# A helical minibinder against an SRPBCC family protein

The target, an SRPBCC family protein from Nocardiaceae: MTVVKVQRSIDAPIEVVFDAYTDHAALALVPGIVSAAVVRPGDTEPNGLGAIREVNAGVTWFREEITAFDRPVLMEYRIRRSRPPLQHRLGRVEFESTSPDTTLITWTSEFDSSVRGIGFVFGPASKIIASAGFSWILKCLDDRIGS

The starting binder, of 94 residues: EEEEDEEDDEEAAELADVLLKLLKKRNNGFLMYLAKEALEIFVEAEDSEDVQDAIYLLDFMELSASEEEREELEEIRRVFERRYRRYAEEEEEE

The two are predicted to dock like this:
Amino acid sequence: MTVVKVQRSIDAPIEVVFDAYTDHAALALVPGIVSAAVVRPGDTEPNGLGAIREVNAGVTWFREEITAFDRPVLMEYRIRRSRPPLQHRLGRVEFESTSPDTTLITWTSEFDSSVRGIGFVFGPASKIIASAGFSWILKCLDDRIGS
Amino acid sequence: EEEEDEEDDEEAAELADVLLKLLKKRNNGFLMYLAKEALEIFVEAEDSEDVQDAIYLLDFMELSASEEEREELEEIRRVFERRYRRYAEEEEEE
């Protein structure tokens, strides 16, 4: 069982940060992500509950379903398929106003990685790689909001 | 024990030199960010398993690196692997 948790404080109101993070197609703007798209829109919002996103990061690829969507404080997701394979238990992104113009994002992911994933071995490697990847995505998000 | 400090200073100088090369050539902020993360893990490393974590991150970076970037990453890798071997030898003596 591997748990990754990263945090970032972004100088913007919670609604702004939530909308920017949950614009799934905008993941394609992150250097290192080849493509990202919503392949099935959500039940009431395109990016919300029930949406399925696909994210291609080159050597890794993910198909993820949005399983909770409590605007503007919470989004949860499950990786339904991936390359390399992994047993994903929970993706959770929490948003908290620390002031009217500042938001703390906490991104948690719980999974078991497969040894069959060539190039991504057992637990420790996947934890460090995912932690760096999540931190990079949040940094790029912060930069986009502040531009 | 005292000679380890001189090796650590030399390692830091080698890594700073590679970092400067990457900075001068960079329009790729992602690779630079990952290199910084790997260096932070390495500097704080207390055993061979910590150093191995930094090496795992280098392995990931090499998957998407250009030929020139790979050469620079190889310089960093040589430093990480040297410390890995040193820590691993020390651990086997206990």
């Amino acid at each position: 069982m591997t748990v990754v948790k990263v945090q970032r404080s972004i100088d913007a109101p919670i609604e702004v940060v939530f909308d920017a993070y949950t614009d799934h197609a905008a993941l394609a703007l992150v250097p290192g992500i080849v493509s990202a798209a919503v392949v099935r829109p959500g039940d009431t919002e395109p990016n919300g509950l029930g949406a399925i996103r696909e994210v291609n990061a080159g050597v890794t690829w993910f198909r993820e379903e949005i399983t909770a969507f409590d605007r503007p404080v919470l989004m949860e997701y499950r990786i339904r398929r991936s390359r390399p394979p992994l047993q994903h238990r929970l993706g959770r992104v929490e948003f908290e106003s620390t002031s009217p113009d500042t938001t703390l994002i906490t991104w948690t992911s719980e999974f078991d990685s497969s040894v069959r994933g060539i190039g991504f071995v057992f637990g420790p490697a996947s934890k460090i790689i995912a932690s760096a990847g999540f931190s990079w995505i949040l940094k790029c998000l912060d930069d986009r909001i502040g531009s | 024990e005292e000679e380890e400090d001189e090796e650590d200073d030399e390692e830091a100088a080698e890594l700073a030199d590679v970092l400067l090369k990457l900075l001068k050539k960079r329009n790729n902020g992602f690779l630079m960010y990952l290199a910084k993360e790997a260096l932070e893990i390495f500097v704080e490393a207390e055993d061979s398993e910590d150093v191995q974590d930094a090496i795992y991150l280098l392995d990931f970076m090499e998957l998407s690196a250009s030929e020139e970037e790979r050469e620079e990453l190889e310089e960093i890798r040589r430093v990480f692997e040297r410390r890995y071997r040193r820590y691993a030898e020390e651990e086997e003596e206990e």

The site is largely nonpolar. Target helices supply Phe122, Pro124, Ala125, Ile128, Ile129, Ala132, Ser135, Trp136 and Lys139, and loops add Pro31, Gly32 and Val59. The binder meets it with Phe30 and Tyr33 on helix 2, and Asp53, Tyr56, Leu57, Phe60 and Leu63 on helix 3.

All structures here are computed, so every binding effect is a prediction rather than a measurement. Each mutant is made from, and compared with, the best design so far, called the template.

## The contact with target Trp136

With Tyr33Phe in place, the binder is predicted to bind much more tightly, and this mutant becomes the template. Both rings lie against target Ser135, Trp136 and Lys139, while binder Phe30 loses touch with target Pro31 and Gly32. The contacts do not explain the gain, but the tyrosine hydroxyl may be costly to bury here.

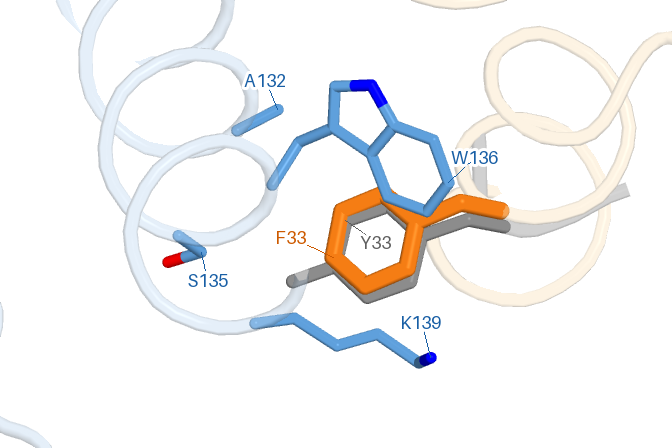
Tyr33Phe beside target Ser135, Trp136 and Lys139, with the old side chain gray, the new one orange and target residues blue. The close-ups each come from a single predicted structure, whose polar contacts are dashed; the text counts only contacts that most of the models share.

## Helix 3 and its neighbors

The Asp53Ala mutant is expected to bind far worse. Asp53 rests against target Ile128, whereas with alanine the binder has no reliable placement. Even beside a nonpolar partner, aspartate may offer a useful shape or polarity.

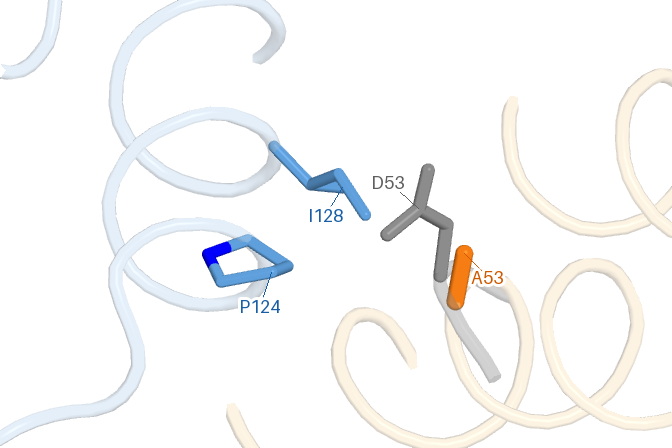
Asp53Ala with target Pro124 and Ile128.

Leu63Phe is dropped, with a large predicted loss of binding. The ring meets target Val59 and Phe120, just as leucine does, and binder Phe30 regains Pro31 and Gly32. These contacts reveal no defect, though the bulkier, flatter side chain may fit less well.

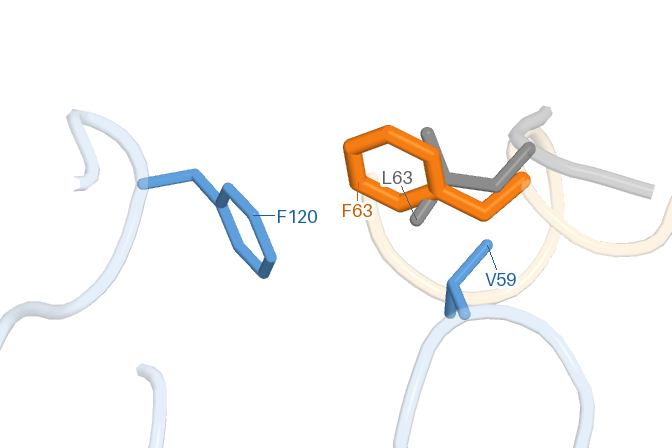
Leu63Phe with target Val59 and Phe120.

When it comes to Tyr56Gly, modeled binding gets much worse. The template's tyrosine covers target Pro124, Ala125 and Ile128, and the mutant finds no convincing position. Glycine removes that broad packing surface and probably loosens the helix as well.

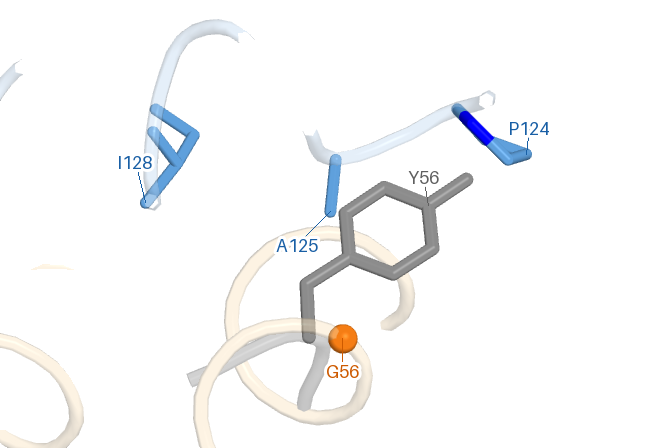
Tyr56Gly with target Pro124, Ala125 and Ile128.

For Phe30Leu, Phe33Tyr and Leu63Ile together, the prediction is sharply reduced binding. In the template, the two rings share target Trp136 and Leu63 touches Val59 and Phe120; the mutant's placement is uncertain. Restoring the less favored tyrosine probably contributes, but the other replacements are not isolated.

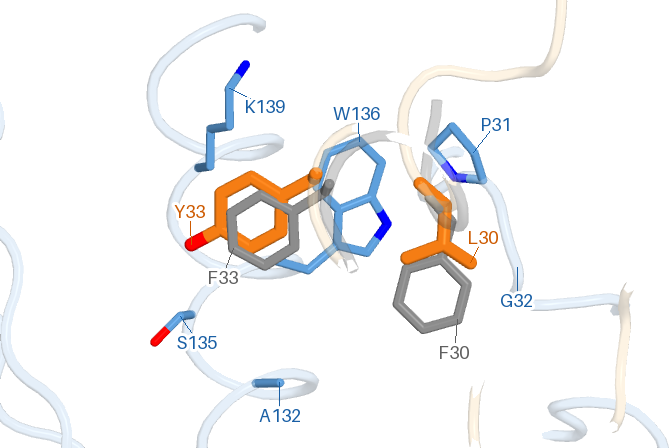
Phe33Tyr and Phe30Leu near target Pro31, Gly32, Ser135, Trp136 and Lys139.

## Packing around target Ile128

The Leu57Lys mutant is likely a much looser binder than the template. Lysine still reaches target Ile128, but binder Ile41 and Tyr56 lose that residue. Binder Phe33 also leaves Ser135, while Phe30 picks up Ala132 and Gly133. A flexible, charged chain seems unable to support the surrounding packing as leucine does.

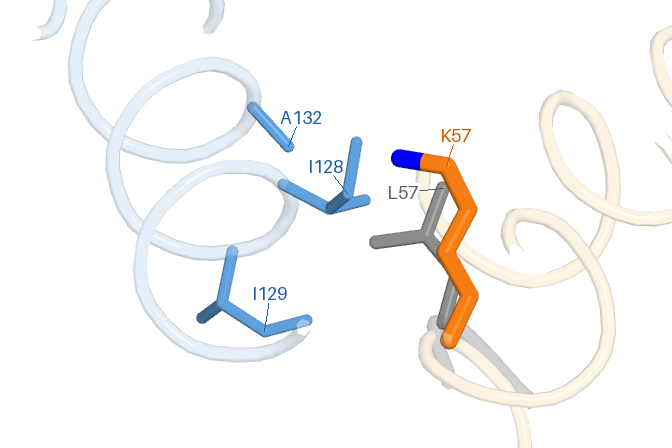
Leu57Lys with target Ile128, Ile129 and Ala132.

Once Leu57Val is introduced, predicted binding is again far looser. Leucine's contact with target Ile128 gives way to a poorly defined complex. Valine is nonpolar but shorter and branched nearer the backbone, which suggests that reach and shape matter along with hydrophobicity.

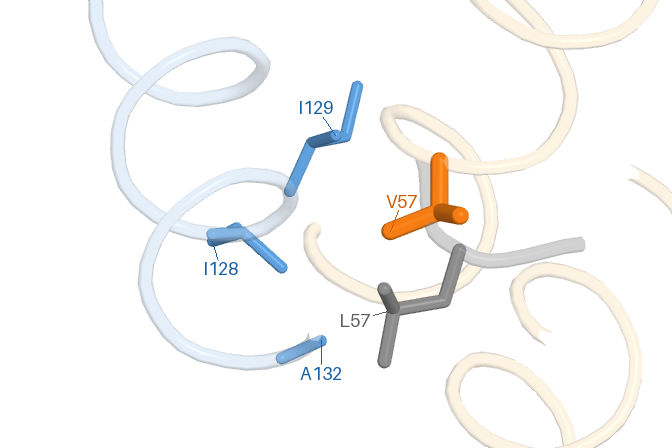
Leu57Val with target Ile128, Ile129 and Ala132.

## Across the two binding helices

The mutant combining Gly29Val, Asp53Val and Leu63Phe is computed to bind much worse, in a shifted position. Val29 packs against target Trp136, which glycine only grazes. Residue 53 trades Ile128 for Pro124 and Ala125, and residue 63 keeps Val59 but loses Phe120. Binder Phe30 gains Ala132 and Gly133, while Phe33 moves to Ala132 and abandons Ser135, Trp136 and Lys139. That displacement plausibly outweighs the new packing.

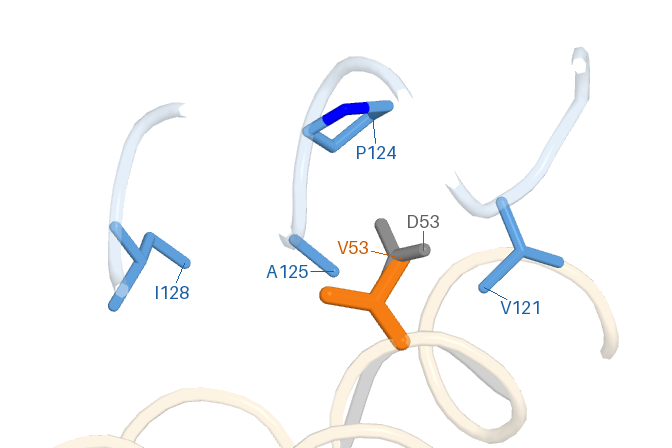
Asp53Val near target Pro124, Ala125 and Ile128, with the old binder laid onto the new pose.

Phe30Gln with Phe33Ile and Leu57Phe is set aside, as expected binding falls steeply. No dependable arrangement emerges. Both rings facing target Trp136 are gone, one exchanged for a polar amide, and a larger group replaces the leucine on Ile128. Any of these could be responsible.

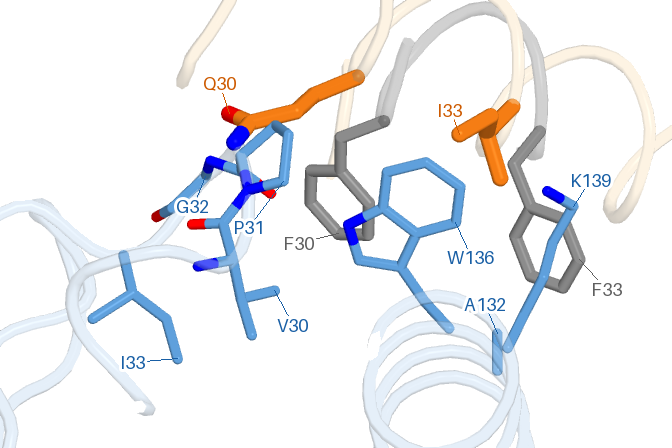
Phe33Ile and Phe30Gln near target Pro31, Gly32, Trp136 and Lys139, with the mutant laid onto the template's pose.

As for Phe33Leu, Leu34Phe and Leu63Ile, predicted binding gets far worse, and the binder's position is unresolved. The template's Leu34 only brushes target Ala132. A ring there evidently does not make up for the combined changes at Phe33, against Trp136, and Leu63, against Val59.

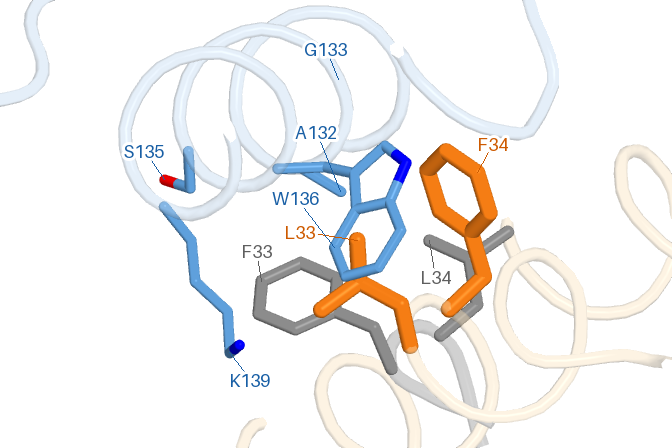
Phe33Leu and Leu34Phe near target Ala132, Ser135, Trp136 and Lys139, with the mutant laid onto the template's pose.

For Phe33Leu, Leu34Thr and Phe60Ile, the computed verdict is greatly reduced binding, with no trustworthy complex. The mutant gives up the rings on target Trp136 and Ile129 and puts a small polar group near Ala132. Lost nonpolar surface is a plausible cause, though the blame cannot be divided.

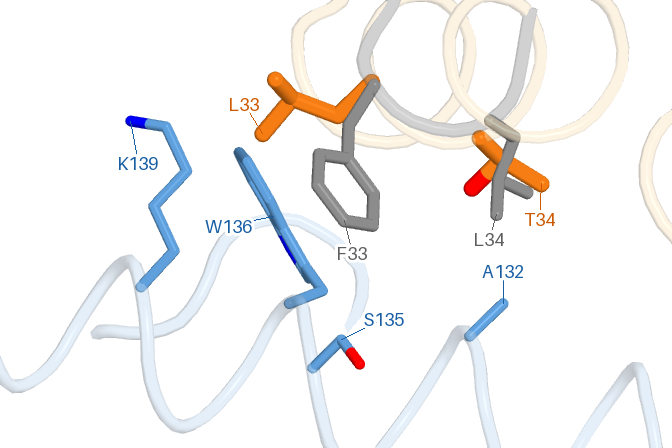
Phe33Leu and Leu34Thr near target Ala132, Ser135, Trp136 and Lys139, with the mutant laid onto the template's pose.

## The approach to target Pro124

Asp53Val alone is likely a looser binder than the template, by a clear but less severe margin. Residue 53 moves from target Ile128 to Pro124, and the binder shifts. Its Phe30 gains Ala132 and Gly133 and its Leu34 gains Ile129, but Phe33 loses Ser135, Trp136 and Lys139. This replacement is thus enough to dislodge a contact on another helix, as seen in the earlier triple mutant containing it.

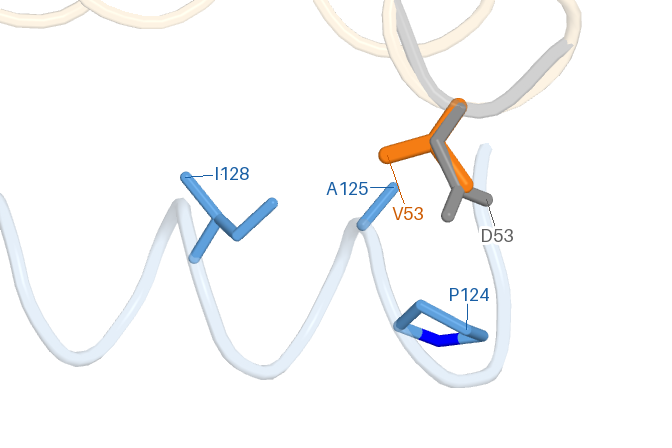
Asp53Val near target Pro124, Ala125 and Ile128, with the old binder laid onto the new pose.

With Asp47Asn, Asp53Asn and Tyr56Gly in place, the binder is predicted to bind much more loosely and lacks a clear placement. Loop residue Asp47 has no steady target partner, whereas Asp53 and Tyr56 both touch Ile128. Tyr56Gly is damaging alone, so little can be inferred about neutralizing either aspartate.

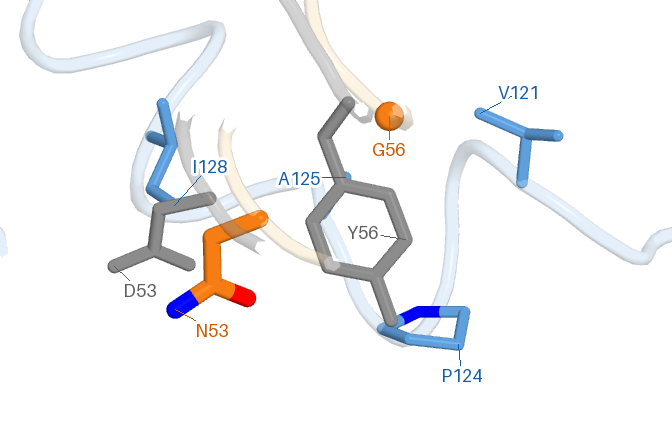
Tyr56Gly and Asp53Asn near target Pro124, Ala125 and Ile128.

## The flanks of the site

The Gly29Lys mutant is expected to bind far better and becomes the template. Where glycine scarcely reaches target Trp136, lysine packs against both Trp136 and Pro31. Its methylene chain can plausibly lie along these rings while the charged tip stays in water, and replacing glycine may also steady helix 2. Valine reaches Trp136 too, but its companion replacements obscure the comparison.

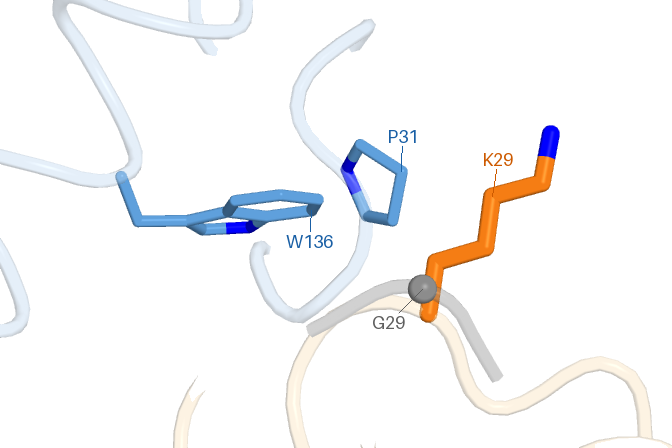
Gly29Lys with target Pro31 and Trp136.

Asp53Phe is discarded, with a large drop in modeled binding. The aspartate's contact with target Ile128 gives way to an uncertain complex. Small, branched and aromatic nonpolar side chains all fare worse here, suggesting that aspartate's polarity or particular geometry helps position the binder.

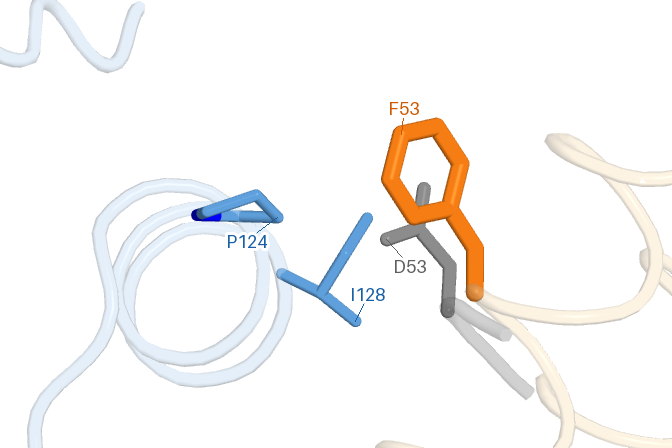
Asp53Phe with target Pro124 and Ile128.

## The binder's surface beyond the site

When it comes to Val43Lys, Asp47Thr and Tyr84Leu, predicted binding gets plainly better, and all three are carried forward. These positions, in helix 2, a loop and helix 4 respectively, make no steady target contact before or after. Contacts therefore offer no explanation. Reduced negative charge or altered internal packing might help, but no single replacement can be credited.

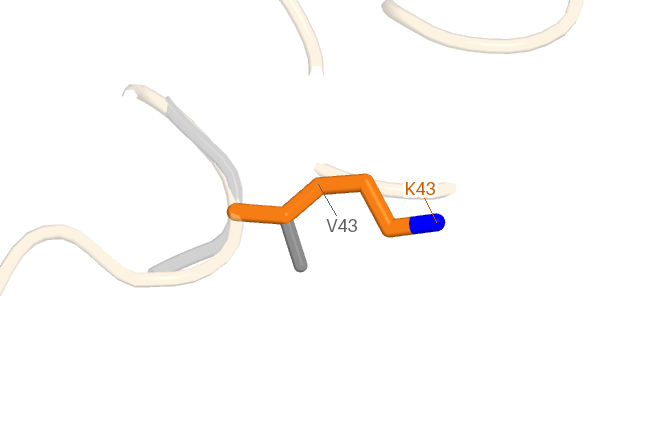
Val43Lys, with no target residue close enough to be drawn.

## The assembled interface

This last mutant is the best design overall, carrying Gly29Lys, Tyr33Phe, Val43Lys, Asp47Thr and Tyr84Leu. It is predicted to bind far better than the starting binder, through a confidently modeled interface.

Its sequence is: EEEEDEEDDEEAAELADVLLKLLKKRNNKFLMFLAKEALEIFKEAETSEDVQDAIYLLDFMELSASEEEREELEEIRRVFERRLRRYAEEEEEE

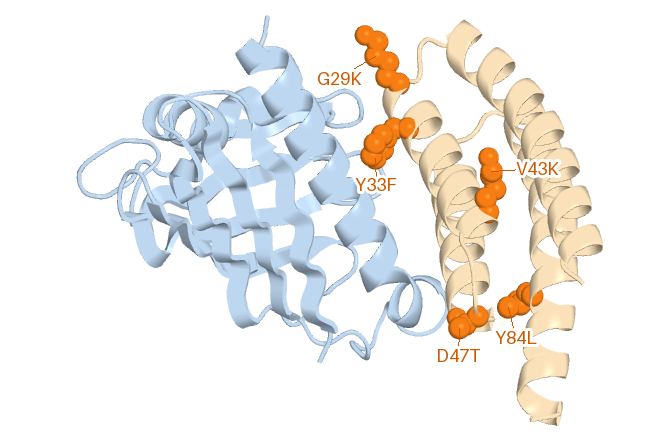
The whole final complex, with the target pale blue, the binder pale orange and side chains that differ from the start as orange spheres.

## What the target asks of a binder

Around target Trp136, the predictions favor phenylalanine over tyrosine at binder position 33, where it also meets Ser135 and Lys139, and lysine over glycine at 29, reaching Pro31. Binder Phe30 completes this group against Gly32 and Trp136.

Around target Ile128, they favor aspartate at 53, the broad ring of tyrosine at 56 and leucine at 57, with binder Ile41 alongside. Farther along helix 3, Phe60 meets target Val59, Phe122 and Ile129, and leucine is preferred to phenylalanine at 63, beside Val59 and Phe122. Phe30 and Phe60 are replaced only in combinations, so the case for keeping them is less direct.

The predictions argue against nonpolar replacements at 53, glycine at 56, lysine or valine at 57, and new packing that pulls Phe33 away from Trp136. Changes outside the site can help, but within it, fit appears to matter more than added hydrophobicity.